# Stepwise changes to a minibinder against a pseudouridine synthase

The target is a bacterial TIGR01621 family pseudouridine synthase.

Target sequence: MTLTLVFEHADFLVLDKPSGLSFHSEFEPGVVALAEAQFGLKLYAVHRLDKGTSGLLLLAKSSEAAAKLAELFQQQQIQKFYLALTDQKPKKKQGWVKGDMVQARRSAWKLTGALTNPAVSYFVSAFYDVAGRRAFLVKPFTGKTHQVRVALKSVSAAILGDELYQGSAADRLYLHAYALYFSWEGAQIKLVLPPSAGQEFLTESLQQYLNQNWADPAVLDWPSYQKPTTSKSLD

Starting binder sequence: MRRRGEIDEEDLEELELYLEELREYREEMRYIVRRIAKARAAGEGKDAYAELAFLRMVIDEYLEIRDEAYDAVEEIMGMLEPS

Computed backbone of the complex, before any changes:
Amino acid sequence: MTLTLVFEHADFLVLDKPSGLSFHSEFEPGVVALAEAQFGLKLYAVHRLDKGTSGLLLLAKSSEAAAKLAELFQQQQIQKFYLALTDQKPKKKQGWVKGDMVQARRSAWKLTGALTNPAVSYFVSAFYDVAGRRAFLVKPFTGKTHQVRVALKSVSAAILGDELYQGSAADRLYLHAYALYFSWEGAQIKLVLPPSAGQEFLTESLQQYLNQNWADPAVLDWPSYQKPTTSKSLD
Amino acid sequence: MRRRGEIDEEDLEELELYLEELREYREEMRYIVRRIAKARAAGEGKDAYAELAFLRMVIDEYLEIRDEAYDAVEEIMGMLEPS
Repeated sequence: MTLTLVFEHADFLVLDKPSGLSFHSEFEPGVVALAEAQFGLKLYAVHRLDKGTSGLLLLAKSSEAAAKLAELFQQQQIQKFYLALTDQKPKKKQGWVKGDMVQARRSAWKLTGALTNPAVSYFVSAFYDVAGRRAFLVKPFTGKTHQVRVALKSVSAAILGDELYQGSAADRLYLHAYALYFSWEGAQIKLVLPPSAGQEFLTESLQQYLNQNWADPAVLDWPSYQKPTTSKSLD
Repeated sequence: MRRRGEIDEEDLEELELYLEELREYREEMRYIVRRIAKARAAGEGKDAYAELAFLRMVIDEYLEIRDEAYDAVEEIMGMLEPS
């Protein structure tokens, strides 16, 4: 398997992770092992994507770079944008999805009114063809496991191919790490990567829609998010 | 309403999906530990720190999936209890 190099920096690589590939595995090479073999470098994972998710993945070229990148992810100083497809009708076309993630068996995960440690995402969406499929562009403000999948399930828009969260059957999970924006040592890194695999990602209608409307996700009118505070302190 | 206290194929499929995901996380954690051992043997302590930080991330995700699996089991058990 040959991994696609999207961007190279002195301190890190950015790859297009294939859907269905794990990070590490004893029984078959994961994405890190494959990248190390292909590029002849020791590489360090600094963030995760679900196994079925494709798209932008950073690997650090040193332990020092790994620590700095991991801190940027932990402090949410990297803007992330995900592309997803659904064949289901959402409760709303755009908006916030916030709340502590709790299980609502066989229906959407419920988001409670409690915001003690919430999963927070904002999304926009559009029909892009007459087949009734809808594309979602999702900006997570937190990094909880399965967060985007749960968020879209909670608005009745389970992701196409998401078996666990009752999406319709498909050739893959239709979730893609579409864009990353961050500052690295004073330079602005802006990466946008259209999906390259999956029958529904490769349709002409979707590719045209992305190019015409979501070529640069960050220029859309996204709201700001600040963590709730119980008091304002200047001390 | 569910059938009278019967487990169904969707329940079994859900449990199998969770168990497979947990198994994959456990394999990944073992692999990371081997990477740490190799770094230690090479005297590369900074490499071990980076691998431990990533291992912590994998452990956190594993625990979140475990909690989802546990809740699924509890809900199925509740459906099997007659009222």

All structures and binding outcomes here are computed predictions, not measurements.

## Round 1: Y18N and R56W

Binder Tyr18 rests against target Leu164, while binder Arg56 has no stable target contact. The predicted effect of Y18N with R56W on binding is unfavorable. Asn18 only grazes Leu164 and Trp56 finds no partner, suggesting a cost in lost hydrophobic packing. The starting design remains the incumbent, the best so far.

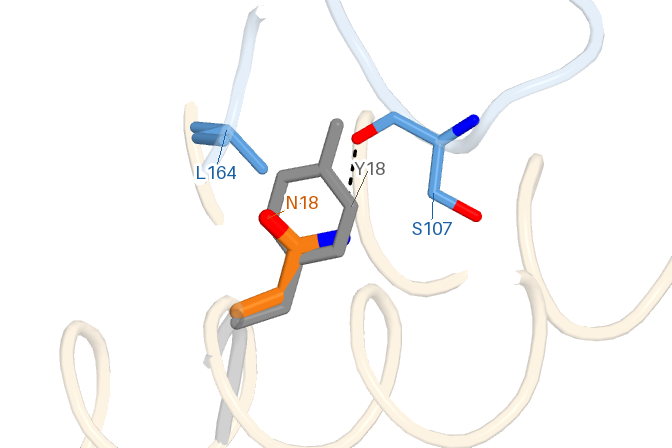
Y18N is shown near target Ser107 and Leu164, with the old side chain gray, the new one orange and target residues blue. Throughout, dashed lines are the polar contacts of just the one model drawn; a bond that most other predictions lack is treated as absent in the text.

## Round 2: Y31K and A72D

Binder Tyr31 lies along target His24, Ser25 and Glu26; binder Ala72 makes no lasting contact. After Y31K and A72D, predicted binding deteriorates sharply. The complex cannot be modeled reliably, so contacts offer no explanation, and the pair is dropped.

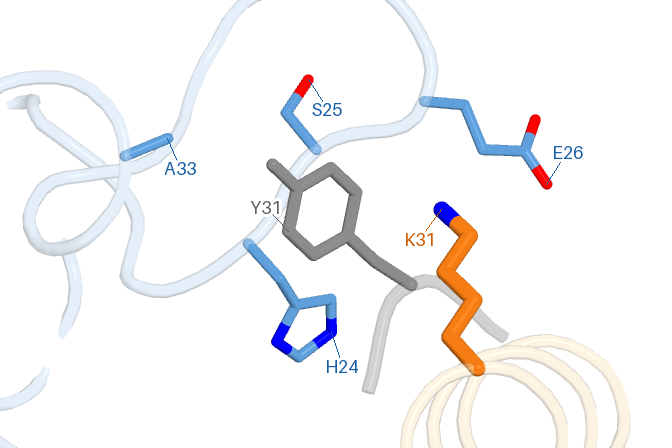
Y31K is shown with target His24, Ser25 and Glu26.

## Round 3: I65H and M79W

Binder Ile65 sits against target Thr145 and His146, whereas binder Met79 is unengaged. The I65H and M79W variant is predicted to be detrimental. Neither new residue holds a contact, and binder Glu21 loses its hydrogen bond to His146. Polar histidine probably fills this spot less well than isoleucine.

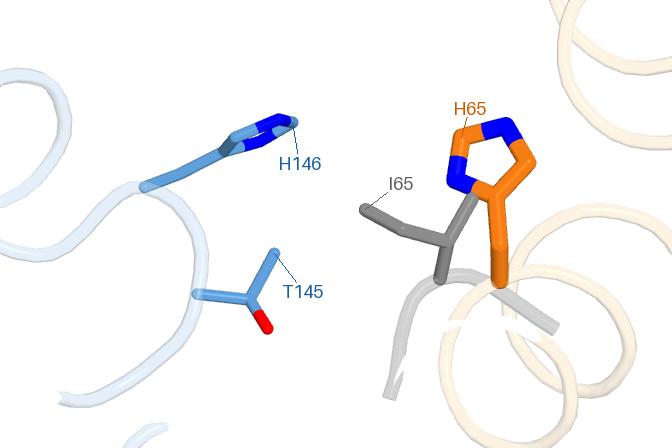
I65H is shown with target Thr145 and His146.

## Round 4: R3D and E10K

Neither Arg3, in a binder loop, nor Glu10, in its first helix, steadily touches the target. The prediction for reversing both charges is favorable, and this variant becomes the incumbent. Asp3 and Lys10 also lack partners, so direct contacts do not explain the gain.

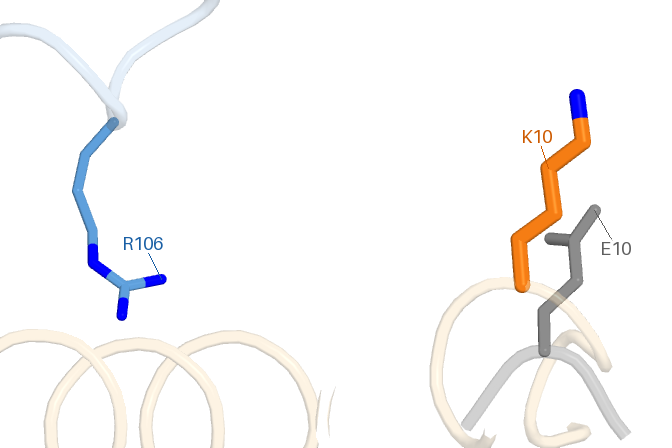
E10K is shown with target Arg106.

## Round 5: E28D and E64V

Binder Glu28 touches target His24 and forms a salt bridge with target Arg48; binder Glu64 hydrogen-bonds to target Thr145. With E28D and E64V, modeled binding falls steeply. Asp28 keeps the bridge but shifts to target Phe23, while Val64 touches Thr145 without hydrogen bonds. The shorter acid may pull its helix out of place, or branched, nonpolar valine may suit its site poorly.

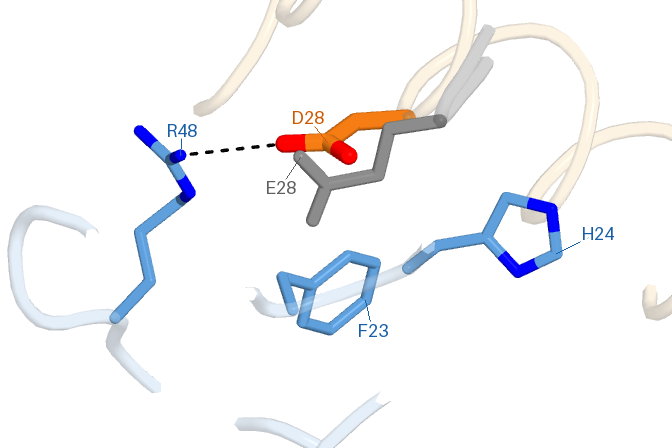
E28D is shown with target Phe23, His24 and Arg48.

## Round 6: F54I and E68N

Binder Phe54 lies against target Ala45 and Arg48; binder Glu68 pairs with target Arg105 and hydrogen-bonds to target Tyr165. The computed verdict on F54I with E68N is strongly detrimental. No dependable bound arrangement emerges. Lost aromatic packing or shortened polar reach could be responsible.

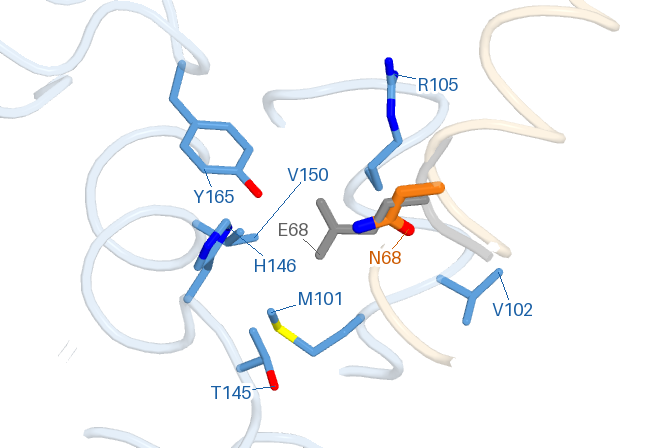
E68N is shown with target residues including Arg105 and Tyr165.

## Round 7: E68Q and D71Q

Binder Glu68 engages target Arg105 and Tyr165, and binder Asp71 meets target Val102 and Arg106. The predicted effect of changing both to glutamine is neutral, and the incumbent stays. Gln68 keeps the Tyr165 hydrogen bond and Gln71 still touches Val102. Both arginine contacts disappear, suggesting that these acidic charges are dispensable.

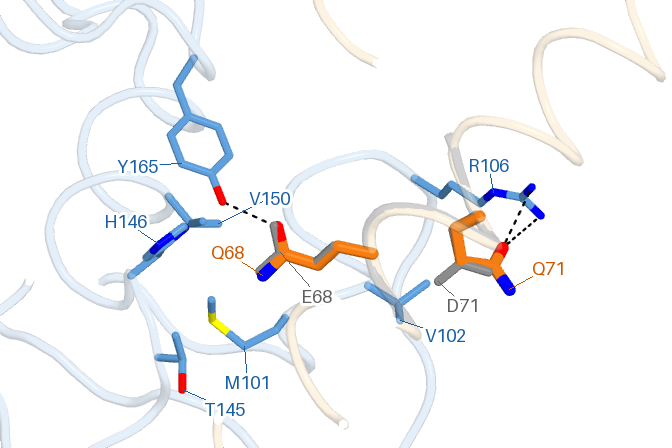
E68Q and D71Q are shown with target residues including Val102, Arg106 and Tyr165.

## Round 8: E13R and E14Q

Binder Glu13 has no regular partner, while binder Glu14 forms a salt bridge with target Arg105. After E13R and E14Q, predicted binding improves, and both changes join the incumbent. Arg13 pairs with target Glu163, Gln14 hydrogen-bonds to the backbone of target Leu164, and binder Tyr25 engages target Arg48. Better charge matching near Glu163 plausibly helps, although neither change is tested alone.

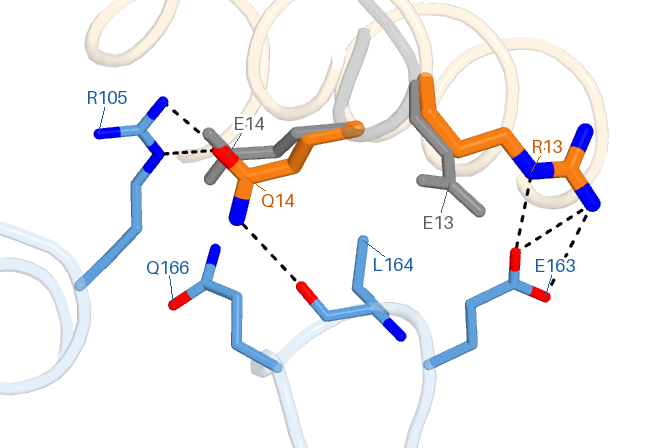
E13R and E14Q are shown with target Arg105, Glu163, Leu164 and Gln166.

## Round 9: Y31A and E61Q

Binder Tyr31 touches target His24 and Glu26; binder Glu61 bridges to target Arg48 and contacts target Thr145. The Y31A and E61Q variant is predicted to be inconsequential and is not kept. Ala31 still reaches the same loop, and Gln61 hydrogen-bonds to Arg48. These substitute contacts may make up for the missing ring and charge.

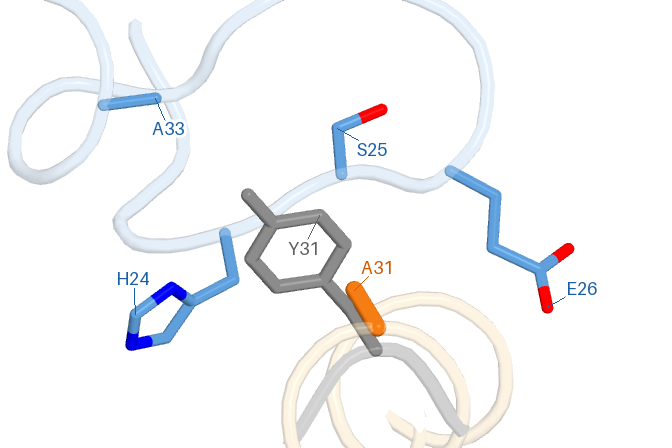
Y31A is shown with target His24, Ser25 and Glu26.

## Round 10: E28S and A72F

Binder Glu28 contacts target His24 and Arg48, while binder Ala72 has no partner. The computed call on E28S with A72F is neutral, leaving the incumbent in place. Ser28 hydrogen-bonds to His24, perhaps offsetting the lost Arg48 salt bridge. Phe72 adds no lasting contact.

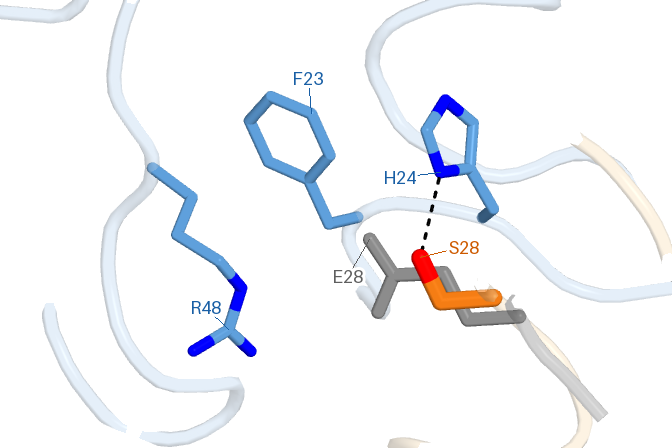
E28S is shown with target Phe23, His24 and Arg48.

## Round 11: E6R and E27D

Binder Glu6 is unengaged; binder Glu27 lies along target Ser25, Glu26 and Phe27, hydrogen-bonding to the serine. Following E6R and E27D, modeled binding remains comparable, and neither is retained. Arg6 finds no partner, and Asp27 touches only the similarly charged Glu26. The contacts of position 27 therefore seem to contribute little.

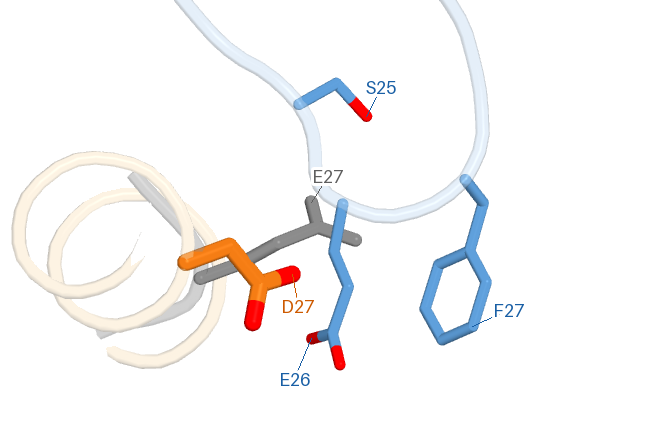
E27D is shown with target Ser25, Glu26 and Phe27.

## Round 12: M57F and E64S

Binder Met57 brushes target Val46 and His47, and binder Glu64 hydrogen-bonds to target Thr145. The predicted verdict on M57F with E64S is inconsequential, so the incumbent stands. Phe57 leans on target Arg48, while Ser64 touches Thr145 without hydrogen bonds. Either those bonds are expendable or the new packing compensates.

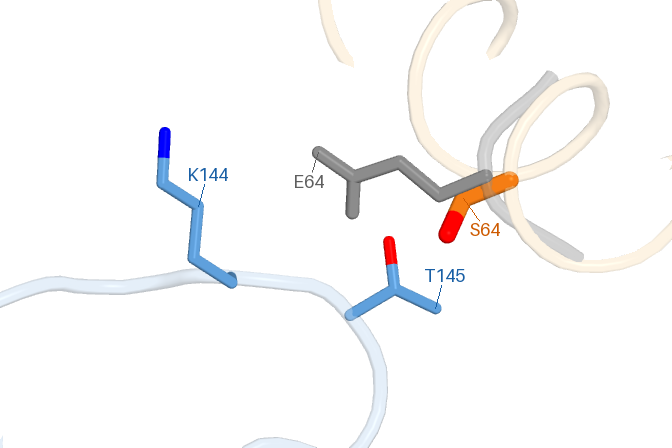
E64S is shown with target Lys144 and Thr145.

## Round 13: Y18K and Y31F

Binder Tyr18 covers target Leu164, and binder Tyr31 meets target His24 and Glu26. The prediction for Y18K with Y31F is strongly unfavorable. Lys18 still reaches Leu164 but brings positive charge close to target Arg105, while Phe31 retains only His24. Since alanine appears tolerated at position 31, repulsion at position 18 is the likelier cause.

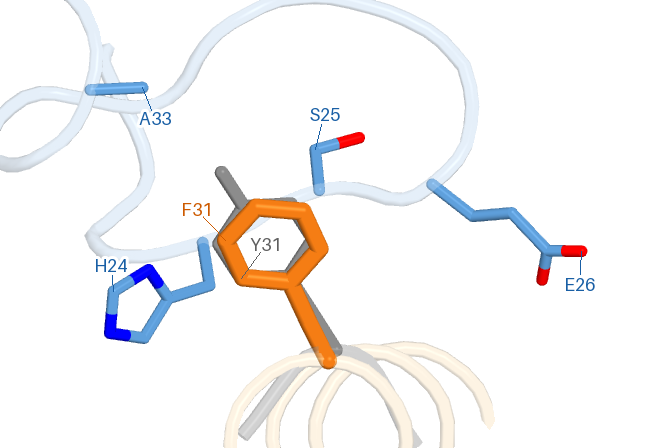
Y31F is shown with target His24, Ser25 and Glu26.

## Round 14: Y31F and R35W

Binder Tyr31 touches target His24 and Glu26. Binder Arg35 also touches His24, forms a salt bridge with target Glu36 and hydrogen-bonds to the backbone of target Leu43. After Y31F and R35W, expected binding deteriorates. Phe31 preserves the tyrosine's contacts, but Trp35 meets only target Lys42, which points to the loss of arginine's polar interactions.

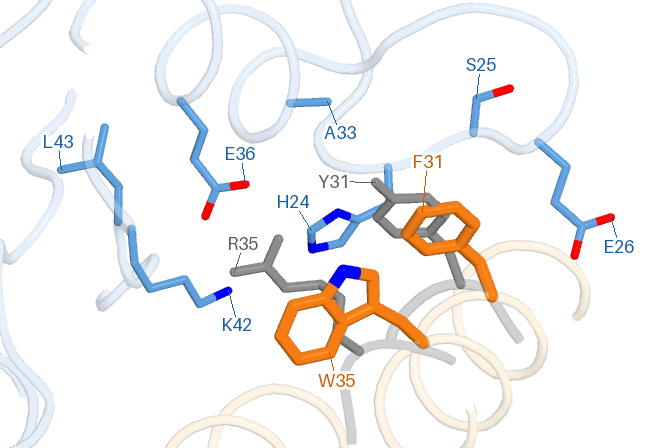
Y31F and R35W are shown with target residues including His24, Glu26, Glu36 and Lys42.

## Round 15: L17G and F54Y

Binder Leu17 rests on target Glu163 and Leu164; binder Phe54 sits among target Phe23, Ala45 and Arg48. The L17G and F54Y variant is predicted to be highly detrimental. Gly17 scarcely reaches Leu164, and binder Arg13 loses its salt bridge. Tyr54 gains a hydrogen bond to Arg48 but leaves Phe23. Glycine removes packing and may loosen the helix, though the added hydroxyl could also contribute.

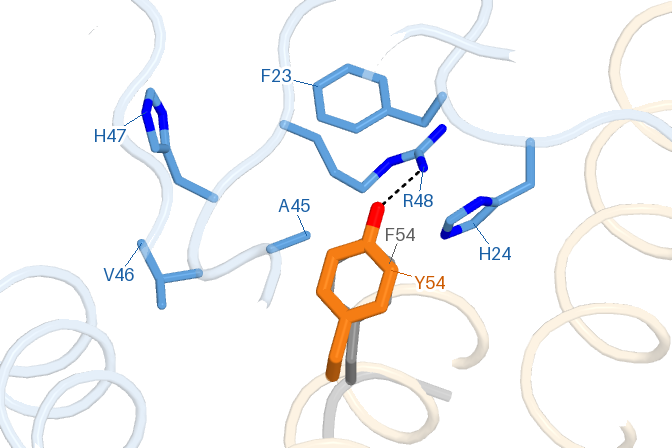
F54Y is shown with target residues including Phe23, Ala45 and Arg48.

## The resulting design: R3D, E10K, E13R and E14Q

The best design carries the changes from rounds 4 and 8 and is predicted to bind far better than the starting binder.

Final sequence: MRDRGEIDEKDLRQLELYLEELREYREEMRYIVRRIAKARAAGEGKDAYAELAFLRMVIDEYLEIRDEAYDAVEEIMGMLEPS

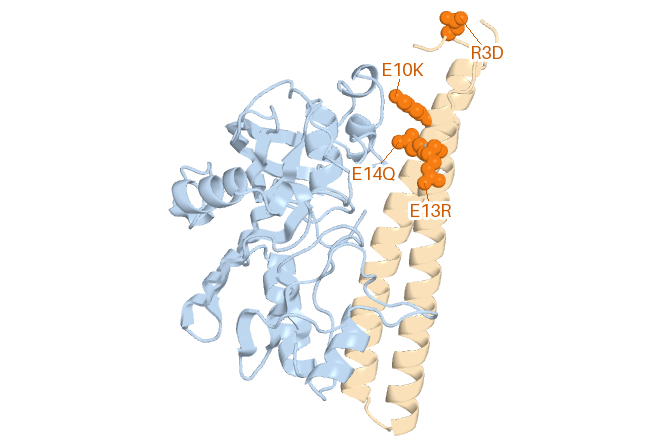
The final complex is shown with the target pale blue, the binder pale orange and the changed side chains as orange spheres.

## What the target wants from a binder

Because the changes come in pairs, preferences at single positions are inferences. Around target Glu163 and Leu164, the predictions favor large packing side chains such as binder Leu17 and Tyr18, alongside a positive residue at 13 and a neutral amide at 14. Elsewhere they favor binder Arg35 for target Glu36 and the Leu43 backbone, aromatic Phe54 against target Ala45 and Arg48, and aliphatic Ile65 against target Thr145 and His146. Binder Asp3 and Lys10 are favored together, for no evident structural reason.

Several binder positions appear more permissive: serine at 28 and glutamine at 61 or 68 can hydrogen-bond without a charge, and alanine at 31 and serine at 64 are tolerated in their pairings. The predictions disfavor variants that strip packing from positions 17, 18 or 65, put lysine at 18 near target Arg105, or replace binder Arg35 or Phe54. They also weigh heavily against Y31K with A72D, and E28D with E64V.